Client: The target is the deaminase of a polymorphic toxin system from Pseudonocardiaceae.

Target sequence: MTSSVRATAQNTVTITYDLTLPDKTEISGTETCTTGQNTGAPRYYRRRADGRDRRGRLQYFHMWDPDAQLFDWLANEVFEYYEADPDAYFDGAAGATGTITVVDDQGPCHSCRSVIAQFKREFPKVAITVKYATGDTNRATRAAGVGKGIYGYDKGAVHDGLGWWTKTL

Starting binder: MKFNTTAEFIAYLRENPAIPQKEFNDLLIAAEFTEDEKQIVMEALLPIYLEYADKVREEKYGAFFNR

Structure prediction before any mutation:
Amino acid sequence: MTSSVRATAQNTVTITYDLTLPDKTEISGTETCTTGQNTGAPRYYRRRADGRDRRGRLQYFHMWDPDAQLFDWLANEVFEYYEADPDAYFDGAAGATGTITVVDDQGPCHSCRSVIAQFKREFPKVAITVKYATGDTNRATRAAGVGKGIYGYDKGAVHDGLGWWTKTL
Amino acid sequence: MKFNTTAEFIAYLRENPAIPQKEFNDLLIAAEFTEDEKQIVMEALLPIYLEYADKVREEKYGAFFNR
């Protein structure tokens, strides 16, 4: 395989969210993004630098990262609820409670971890649980190179004995 | 579809800045470019996408979200 940008056939990320805004409105649902899709959500959170090899040649673009796109999408949904008013958005985000569960069959890369952290800083009262596989998807993870940036994320995570890790932020 | 030059591929990317990853990779493979030509196309995609993404963000959020 040449130096083209790689795709993984089976990396699907799903978020399940149940947010309660300060005005008691609930924003809930499930949204999925598969590797290589573009959700169309406006890019909001900052990505880490795209992947380059030791010679500086591009190998990977974060523009197609599913976790990051889903969190951009969710932030946009809250922004739309507040009718595109930035002050209302930031106040609403700061006071919002509830949960987000992220199921990522290959785990969030370094850039996606940063995006999730940025979301958590804006939504500090929302519990974010990341569930990621190390079992049946290990073969796909290794083939896709997703293992980069996954190491060290298991600290503080609980393994279910069936190939899944769970970490709450 | 097969592009004969990097300029042809880049012109396509300008009209399709939200290109899915599979399509981009398939077109790169079909073009039979050298490794240097592939890098020219990949390096061009980055600013093309970022300009598009910034435009969509500004249309949605306005100037308040210039980060």

Consultant: All the structures and binding effects discussed here are predictions, not measurements.

Client: What happens when the binder receives Gln21Tyr, Glu43Tyr and Ala53Trp?

Consultant: Predicted binding is reduced, so the starting design remains the baseline. There, Gln21 in helix 2 touches target Gly36 and Trp64, while in helix 3 Glu43 forms a salt bridge with target Arg52 and Ala53 meets target Arg43. Three bulky rings may fit poorly, but the mutant cannot be placed reliably enough to tell.

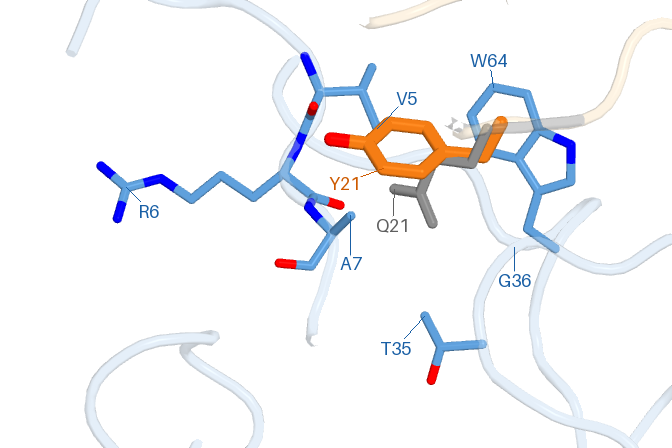
Gln21Tyr is overlaid on the baseline pose, with the old side chain gray, the new one orange, and target residues including Ala7, Gly36 and Trp64 blue. Here and below, any dashes link polar atoms that lie close in one sampled model; some don't hold up in repeat predictions, and the text doesn't count them.

Client: How about Pro20Ala and Asn25Leu?

Consultant: This pair is predicted to be roughly neutral and is not kept. Either residue at loop position 20 only grazes the target, and position 25 in helix 2 trades target Val5 for Ala7. Farther away, the binder loses polar links to target Asn76 and Glu80, with little apparent net effect.

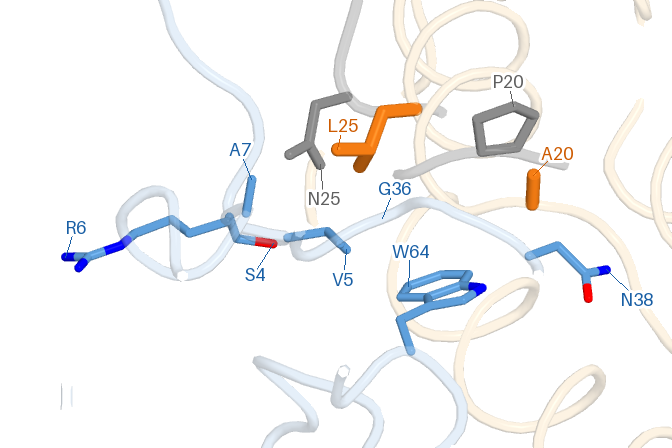
Asn25Leu and Pro20Ala are shown with target Val5, Ala7, Gly36 and Trp64.

Client: And Met42Lys, Leu46Ala and Tyr61His, all in helix 3?

Consultant: Predicted affinity is higher, and this mutant becomes the baseline. Like methionine, Lys42 lies against target Leu58 and Phe61, but it gives up target Val5 and hydrogen-bonds to the Leu58 backbone. Ala46 loses leucine's contact with target Phe61. His61 retains the hydrogen bond to target Asn76 and adds one to Tyr44. Binder Arg57 also gains a bond to the backbone of target Arg43. The added polar contacts may explain the gain, though no change is isolated.

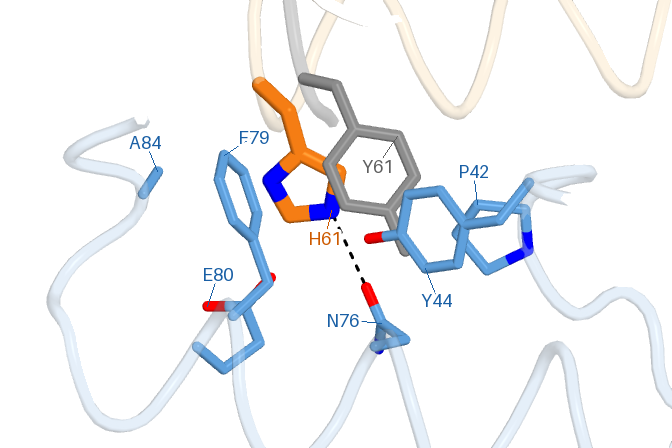
Tyr61His is shown with target Tyr44, Asn76, Phe79 and Glu80.

Client: From there, what do Lys42Trp and Arg57Trp do?

Consultant: They are predicted to be strongly deleterious. In the baseline, both helix 3 residues combine packing with a hydrogen bond to the target backbone. Rigid indole rings probably cannot reproduce that flexible reach, and no dependable bound model emerges.

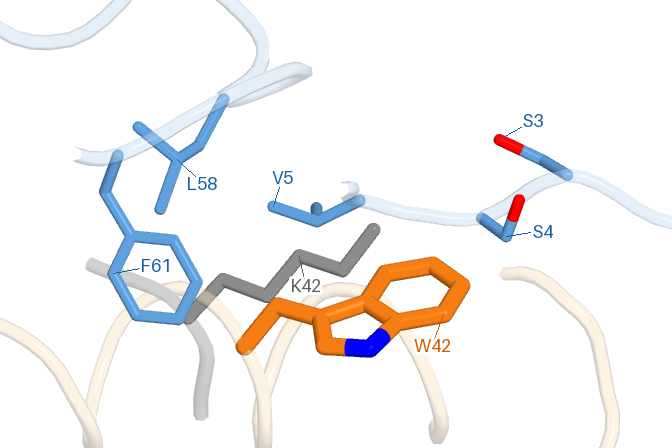
Lys42Trp appears beside target Val5, Leu58 and Phe61.

Client: What about Glu35Phe, Tyr49Pro and Arg57Phe?

Consultant: Predicted binding is greatly reduced, and the mutant's placement is uncertain. Glu35 hardly engages the target in the baseline, but Tyr49 rests on target Met63, and binder Arg57 on target Pro42 and Tyr44. Besides removing a ring, proline could distort helix 3, which carries most of the interface.

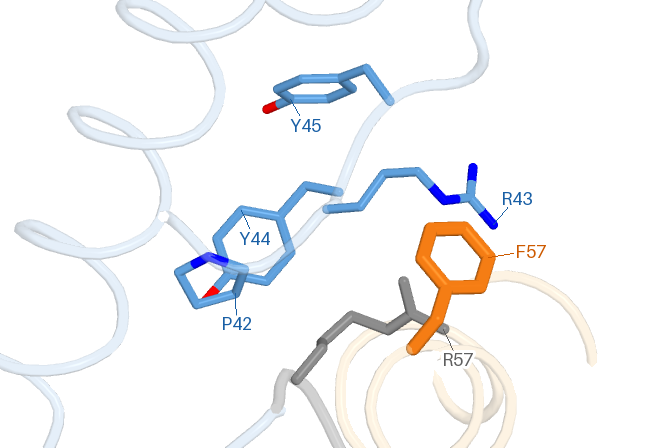
Arg57Phe is overlaid on the baseline pose near target Pro42, Arg43 and Tyr44.

Client: Suppose the changes are Glu35Ala, Lys42Asp and Lys60Ser.

Consultant: Predicted affinity is much lower, with no trustworthy complex to inspect. Aspartate lacks the length and hydrogen-bond donor that Lys42 offers target Leu58, and serine cannot replace the salt bridge between binder Lys60 and target Glu80. Either loss could matter.

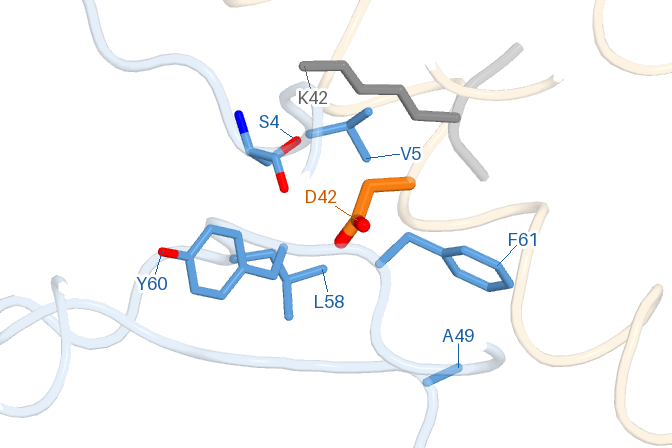
Lys42Asp is drawn with target Val5, Leu58 and Phe61.

Client: How does Gln39Leu with Ala53Leu fare?

Consultant: It is expected to reduce affinity sharply. In helix 3, Gln39 bonds to the backbone of target Leu58, which a leucine side chain cannot do. Ala53 just brushes target Pro42 and Arg43, where something larger might crowd. Without a reliable pose, both explanations are tentative.

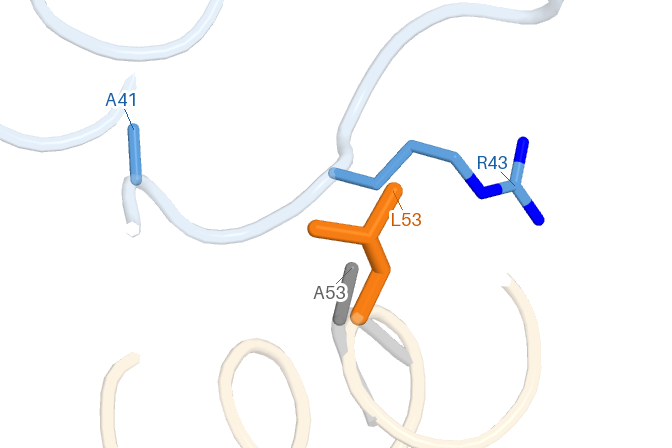
Ala53Leu is superimposed on the baseline pose beside target Ala41 and Arg43.

Client: And Lys42Glu with Arg57Gln?

Consultant: These too are predicted to be highly deleterious, leaving the bound arrangement unresolved. Glutamate cannot donate lysine's hydrogen bond to target Leu58, and glutamine may be too short to reach the backbone of target Arg43 as arginine does.

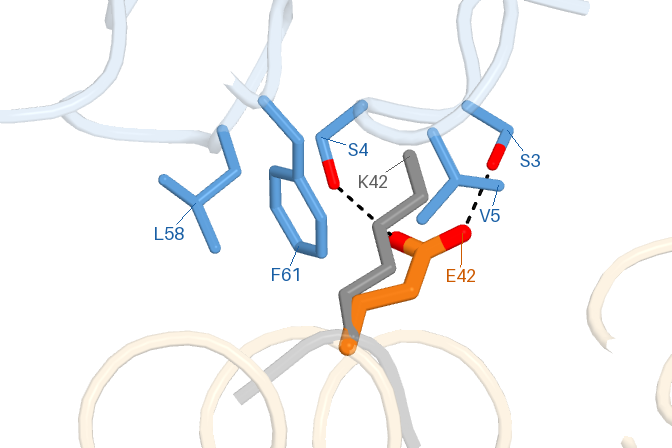
Lys42Glu is shown near target Val5, Leu58 and Phe61.

Client: What comes of Glu35Asp and Leu45His?

Consultant: Predicted binding falls steeply, and the mutant has no convincing placement. Glu35Asp is a conservative change at the interface's edge, whereas Leu45 in helix 3 nestles among target Phe61, Met63 and Trp64. A polar histidine in that hydrophobic patch is the likelier cause, although it is not tested alone.

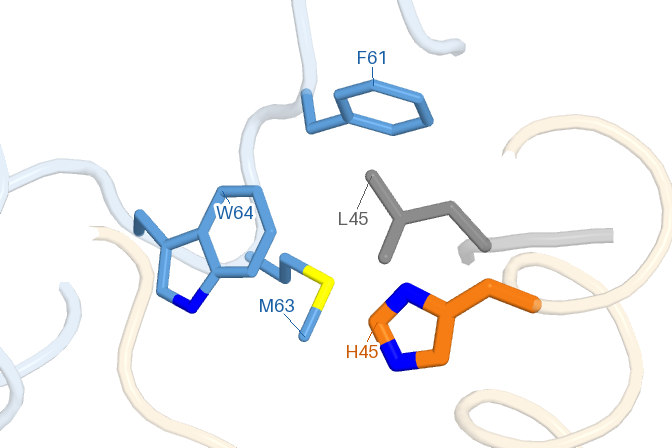
Leu45His appears with target Phe61, Met63 and Trp64.

Client: What about Phe24Tyr, Lys42Tyr and Arg57Val?

Consultant: This mutant has far lower predicted affinity, and its contacts cannot be assigned. Phe24 in helix 2 normally leans on target Trp64, where an added hydroxyl may be unwelcome. The other changes again replace both long side chains that bond to the target backbone.

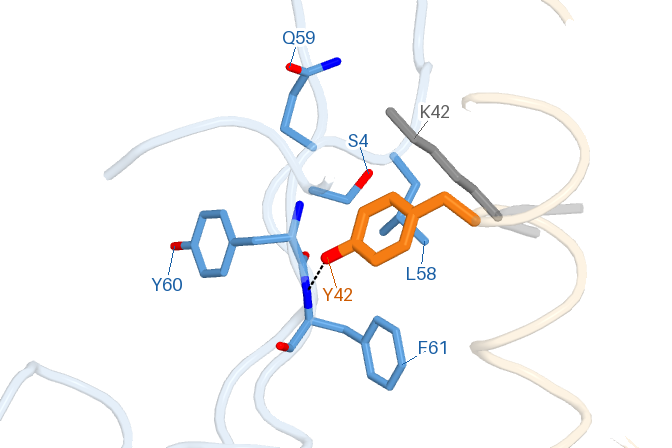
Lys42Tyr is drawn beside target Leu58, Tyr60 and Phe61.

Client: And Glu43Leu, Asp54Phe and Arg57Asp?

Consultant: Together they are expected to reduce affinity severely, and no clear pose results. Nonpolar replacements rule out two salt bridges from helix 3: Glu43 to target Arg52, and Asp54 to target Arg43. Aspartate at binder position 57 also cannot donate arginine's hydrogen bond.

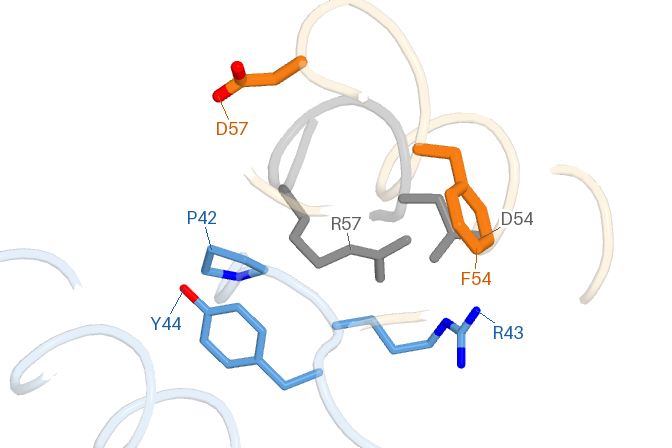
Arg57Asp and Asp54Phe are laid onto the baseline pose with target Pro42, Arg43 and Tyr44.

Client: What do Pro20Glu and His61Tyr give?

Consultant: Predicted binding is improved, and both changes enter the baseline. Where proline only skims the surface, Glu20 lies against target Gln37 and bonds to the backbone of target Asn38, which also engages the backbone of binder Ala18. The restored Tyr61 keeps the bond to target Asn76 but loses that to Tyr44, and binder Asp54 loses its salt bridge. Better anchoring of the loop plausibly outweighs these losses.

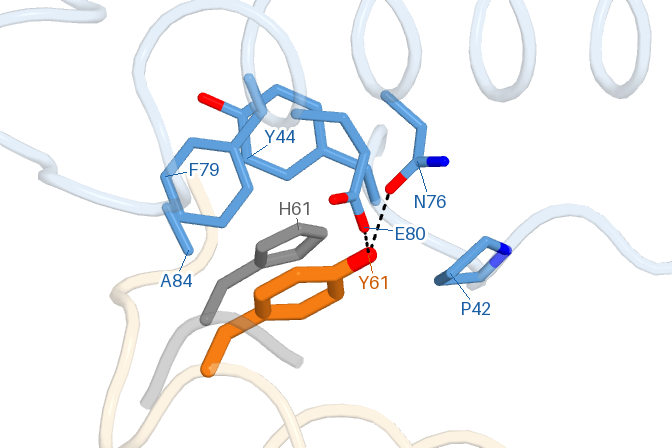
His61Tyr is shown among target Tyr44, Asn76, Phe79 and Glu80.

Client: How about Gln21Tyr, Gln39Ile and Tyr61Arg?

Consultant: The combination is predicted to be strongly deleterious. The binder shifts, with Tyr21 preserving the backbone bond to target Gly36 and Arg61 exchanging the bond to target Asn76 for a salt bridge with Glu122. Ile39, however, loses glutamine's hold on target Arg57 and Leu58, and binder Glu35, Asp36 and Lys42 lose polar links to the same loop. The new contacts apparently do not compensate.

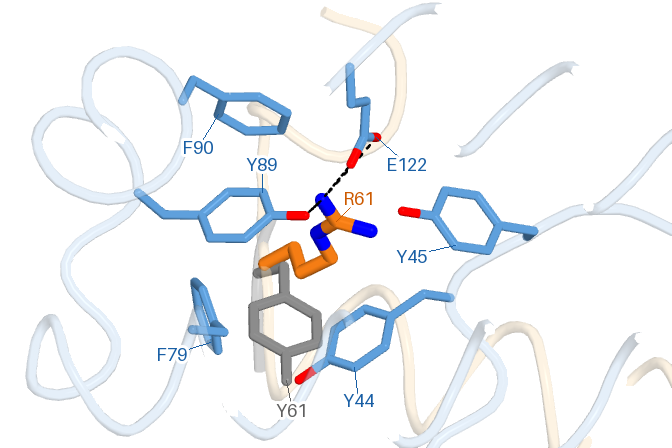
Tyr61Arg is shown near target Phe79, Phe90 and Glu122, with the old binder laid onto the new pose.

Client: And Tyr49Phe, Val56Tyr and Gly62Arg?

Consultant: These are expected to enhance affinity, making a new baseline. Phe49 keeps target Met63 and adds Arg43. Two helix 3 positions that lacked steady contacts now participate: Tyr56 meets target Pro42 and Tyr44, and Arg62 meets target Pro86. The pose shifts, and the binder's loop gains backbone bonds to target Asn38, while Gln39 and Lys42 lose their bonds to target Leu58. Those bonds therefore seem dispensable here, perhaps because packing is broader.

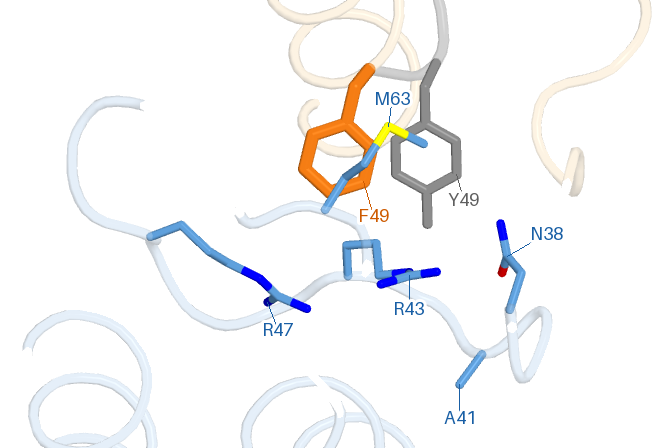
Tyr49Phe appears with target Asn38, Arg43 and Met63.

Client: What follows from Leu45Met, Tyr61Phe and Phe64Thr?

Consultant: Predicted affinity is much lower. Met45 keeps leucine's hydrophobic partners, so the trouble may lie near the end of helix 3. In this baseline, binder Tyr61 hydrogen-bonds to target Glu122. Phenylalanine still touches target Phe90 but lacks the hydroxyl, and binder Lys60 loses its salt bridge to Glu122 too. Thr64 also gives up the old ring's contact with target Phe90. Hydrogen bonds gained elsewhere seem insufficient.

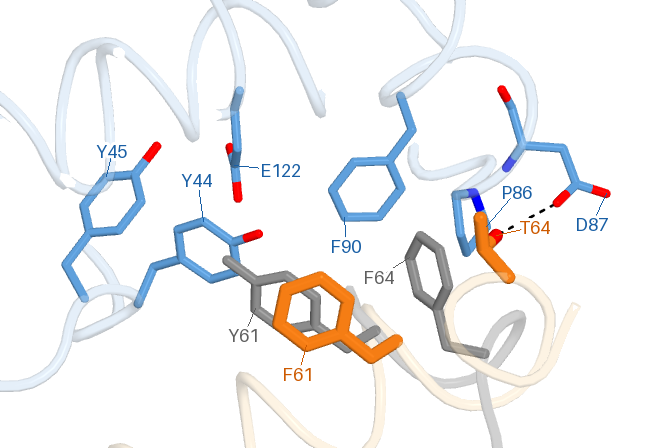
Tyr61Phe and Phe64Thr are drawn with target Tyr44, Phe90 and Glu122.

Client: What about Phe24Ile, Phe49Asp and Arg57Met?

Consultant: Predicted binding is heavily reduced, with no credible bound structure. The changes remove the rings facing target Trp64 and Met63. Methionine also cannot supply the hydrogen bond that binder Arg57 now makes to the backbone of target Tyr44. Their separate costs are unknown.

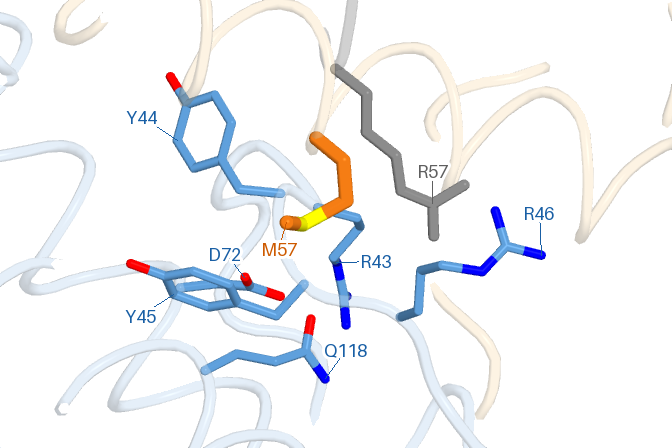
Arg57Met is overlaid on the baseline pose near target Arg43, Tyr44 and Arg46.

Client: And Glu43Leu with Arg62Phe?

Consultant: This pair is predicted to be very deleterious, so the baseline stands. Leu43 still touches target Leu58 but cannot pair with target Arg52. Phe62 loses arginine's contact with target Pro86, and binder Tyr56 slips off target Tyr44. Hydrophobicity seems a poor substitute for charge at one or both sites.

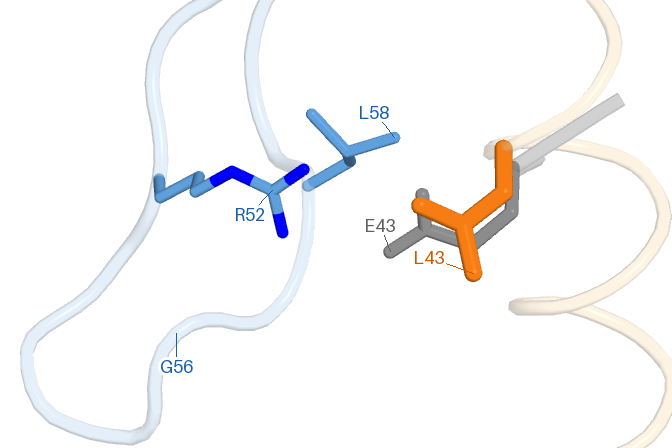
Glu43Leu is shown with target Arg52, Gly56 and Leu58.

Client: Which design is best overall?

Consultant: The one carrying Pro20Glu, Met42Lys, Leu46Ala, Tyr49Phe, Val56Tyr and Gly62Arg, with position 61 back to tyrosine. Its predicted binding is greatly improved over the start, and its interface is modelled with confidence.

Final binder: MKFNTTAEFIAYLRENPAIEQKEFNDLLIAAEFTEDEKQIVKEALAPIFLEYADKYREEKYRAFFNR

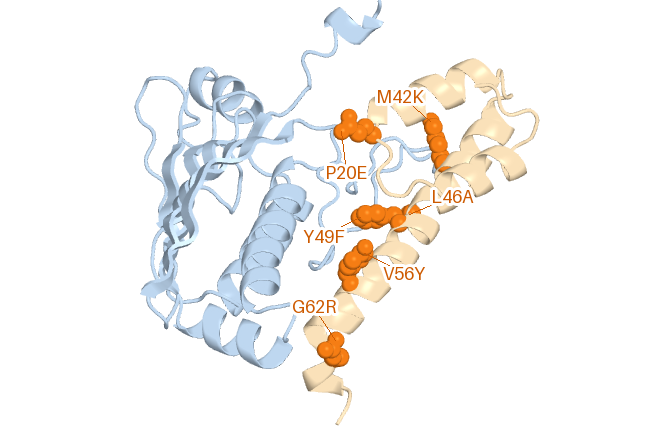
The final complex shows the target in pale blue and the binder in pale orange, with side chains that differ from the start as orange spheres.

Client: So what does this target want from a binder?

Consultant: The predictions favor hydrophobic packing flanked by polar anchors, although the changes come in groups, so individual preferences are inferred. Binder Phe24, Leu45 and Phe49 cover the target's patch of Phe61, Met63 and Trp64. Beside them, a loop carrying Glu20, followed by Gln21, holds target Gly36 to Asn38, largely through backbone hydrogen bonds.

Along helix 3, they favor Gln39 and a flexible Lys42 against target Arg57 and Leu58 respectively, an acidic Glu43 opposite target Arg52, and a small Ala53. Farther along, aromatic Tyr56 and the long donor Arg57 engage target Tyr44. Lys60 and the Tyr61 hydroxyl pair with target Glu122, while Arg62 and Phe64 cover target Pro86 and Phe90.

In the binder, the predictions disfavor aromatic or acidic residues at 42, nonpolar ones at 39 or 43, histidine at 45, proline or aspartate at 49, and bulk at 53. Replacing binder Arg57 also looks risky: every mutant that does so has far lower predicted affinity, though always alongside other changes.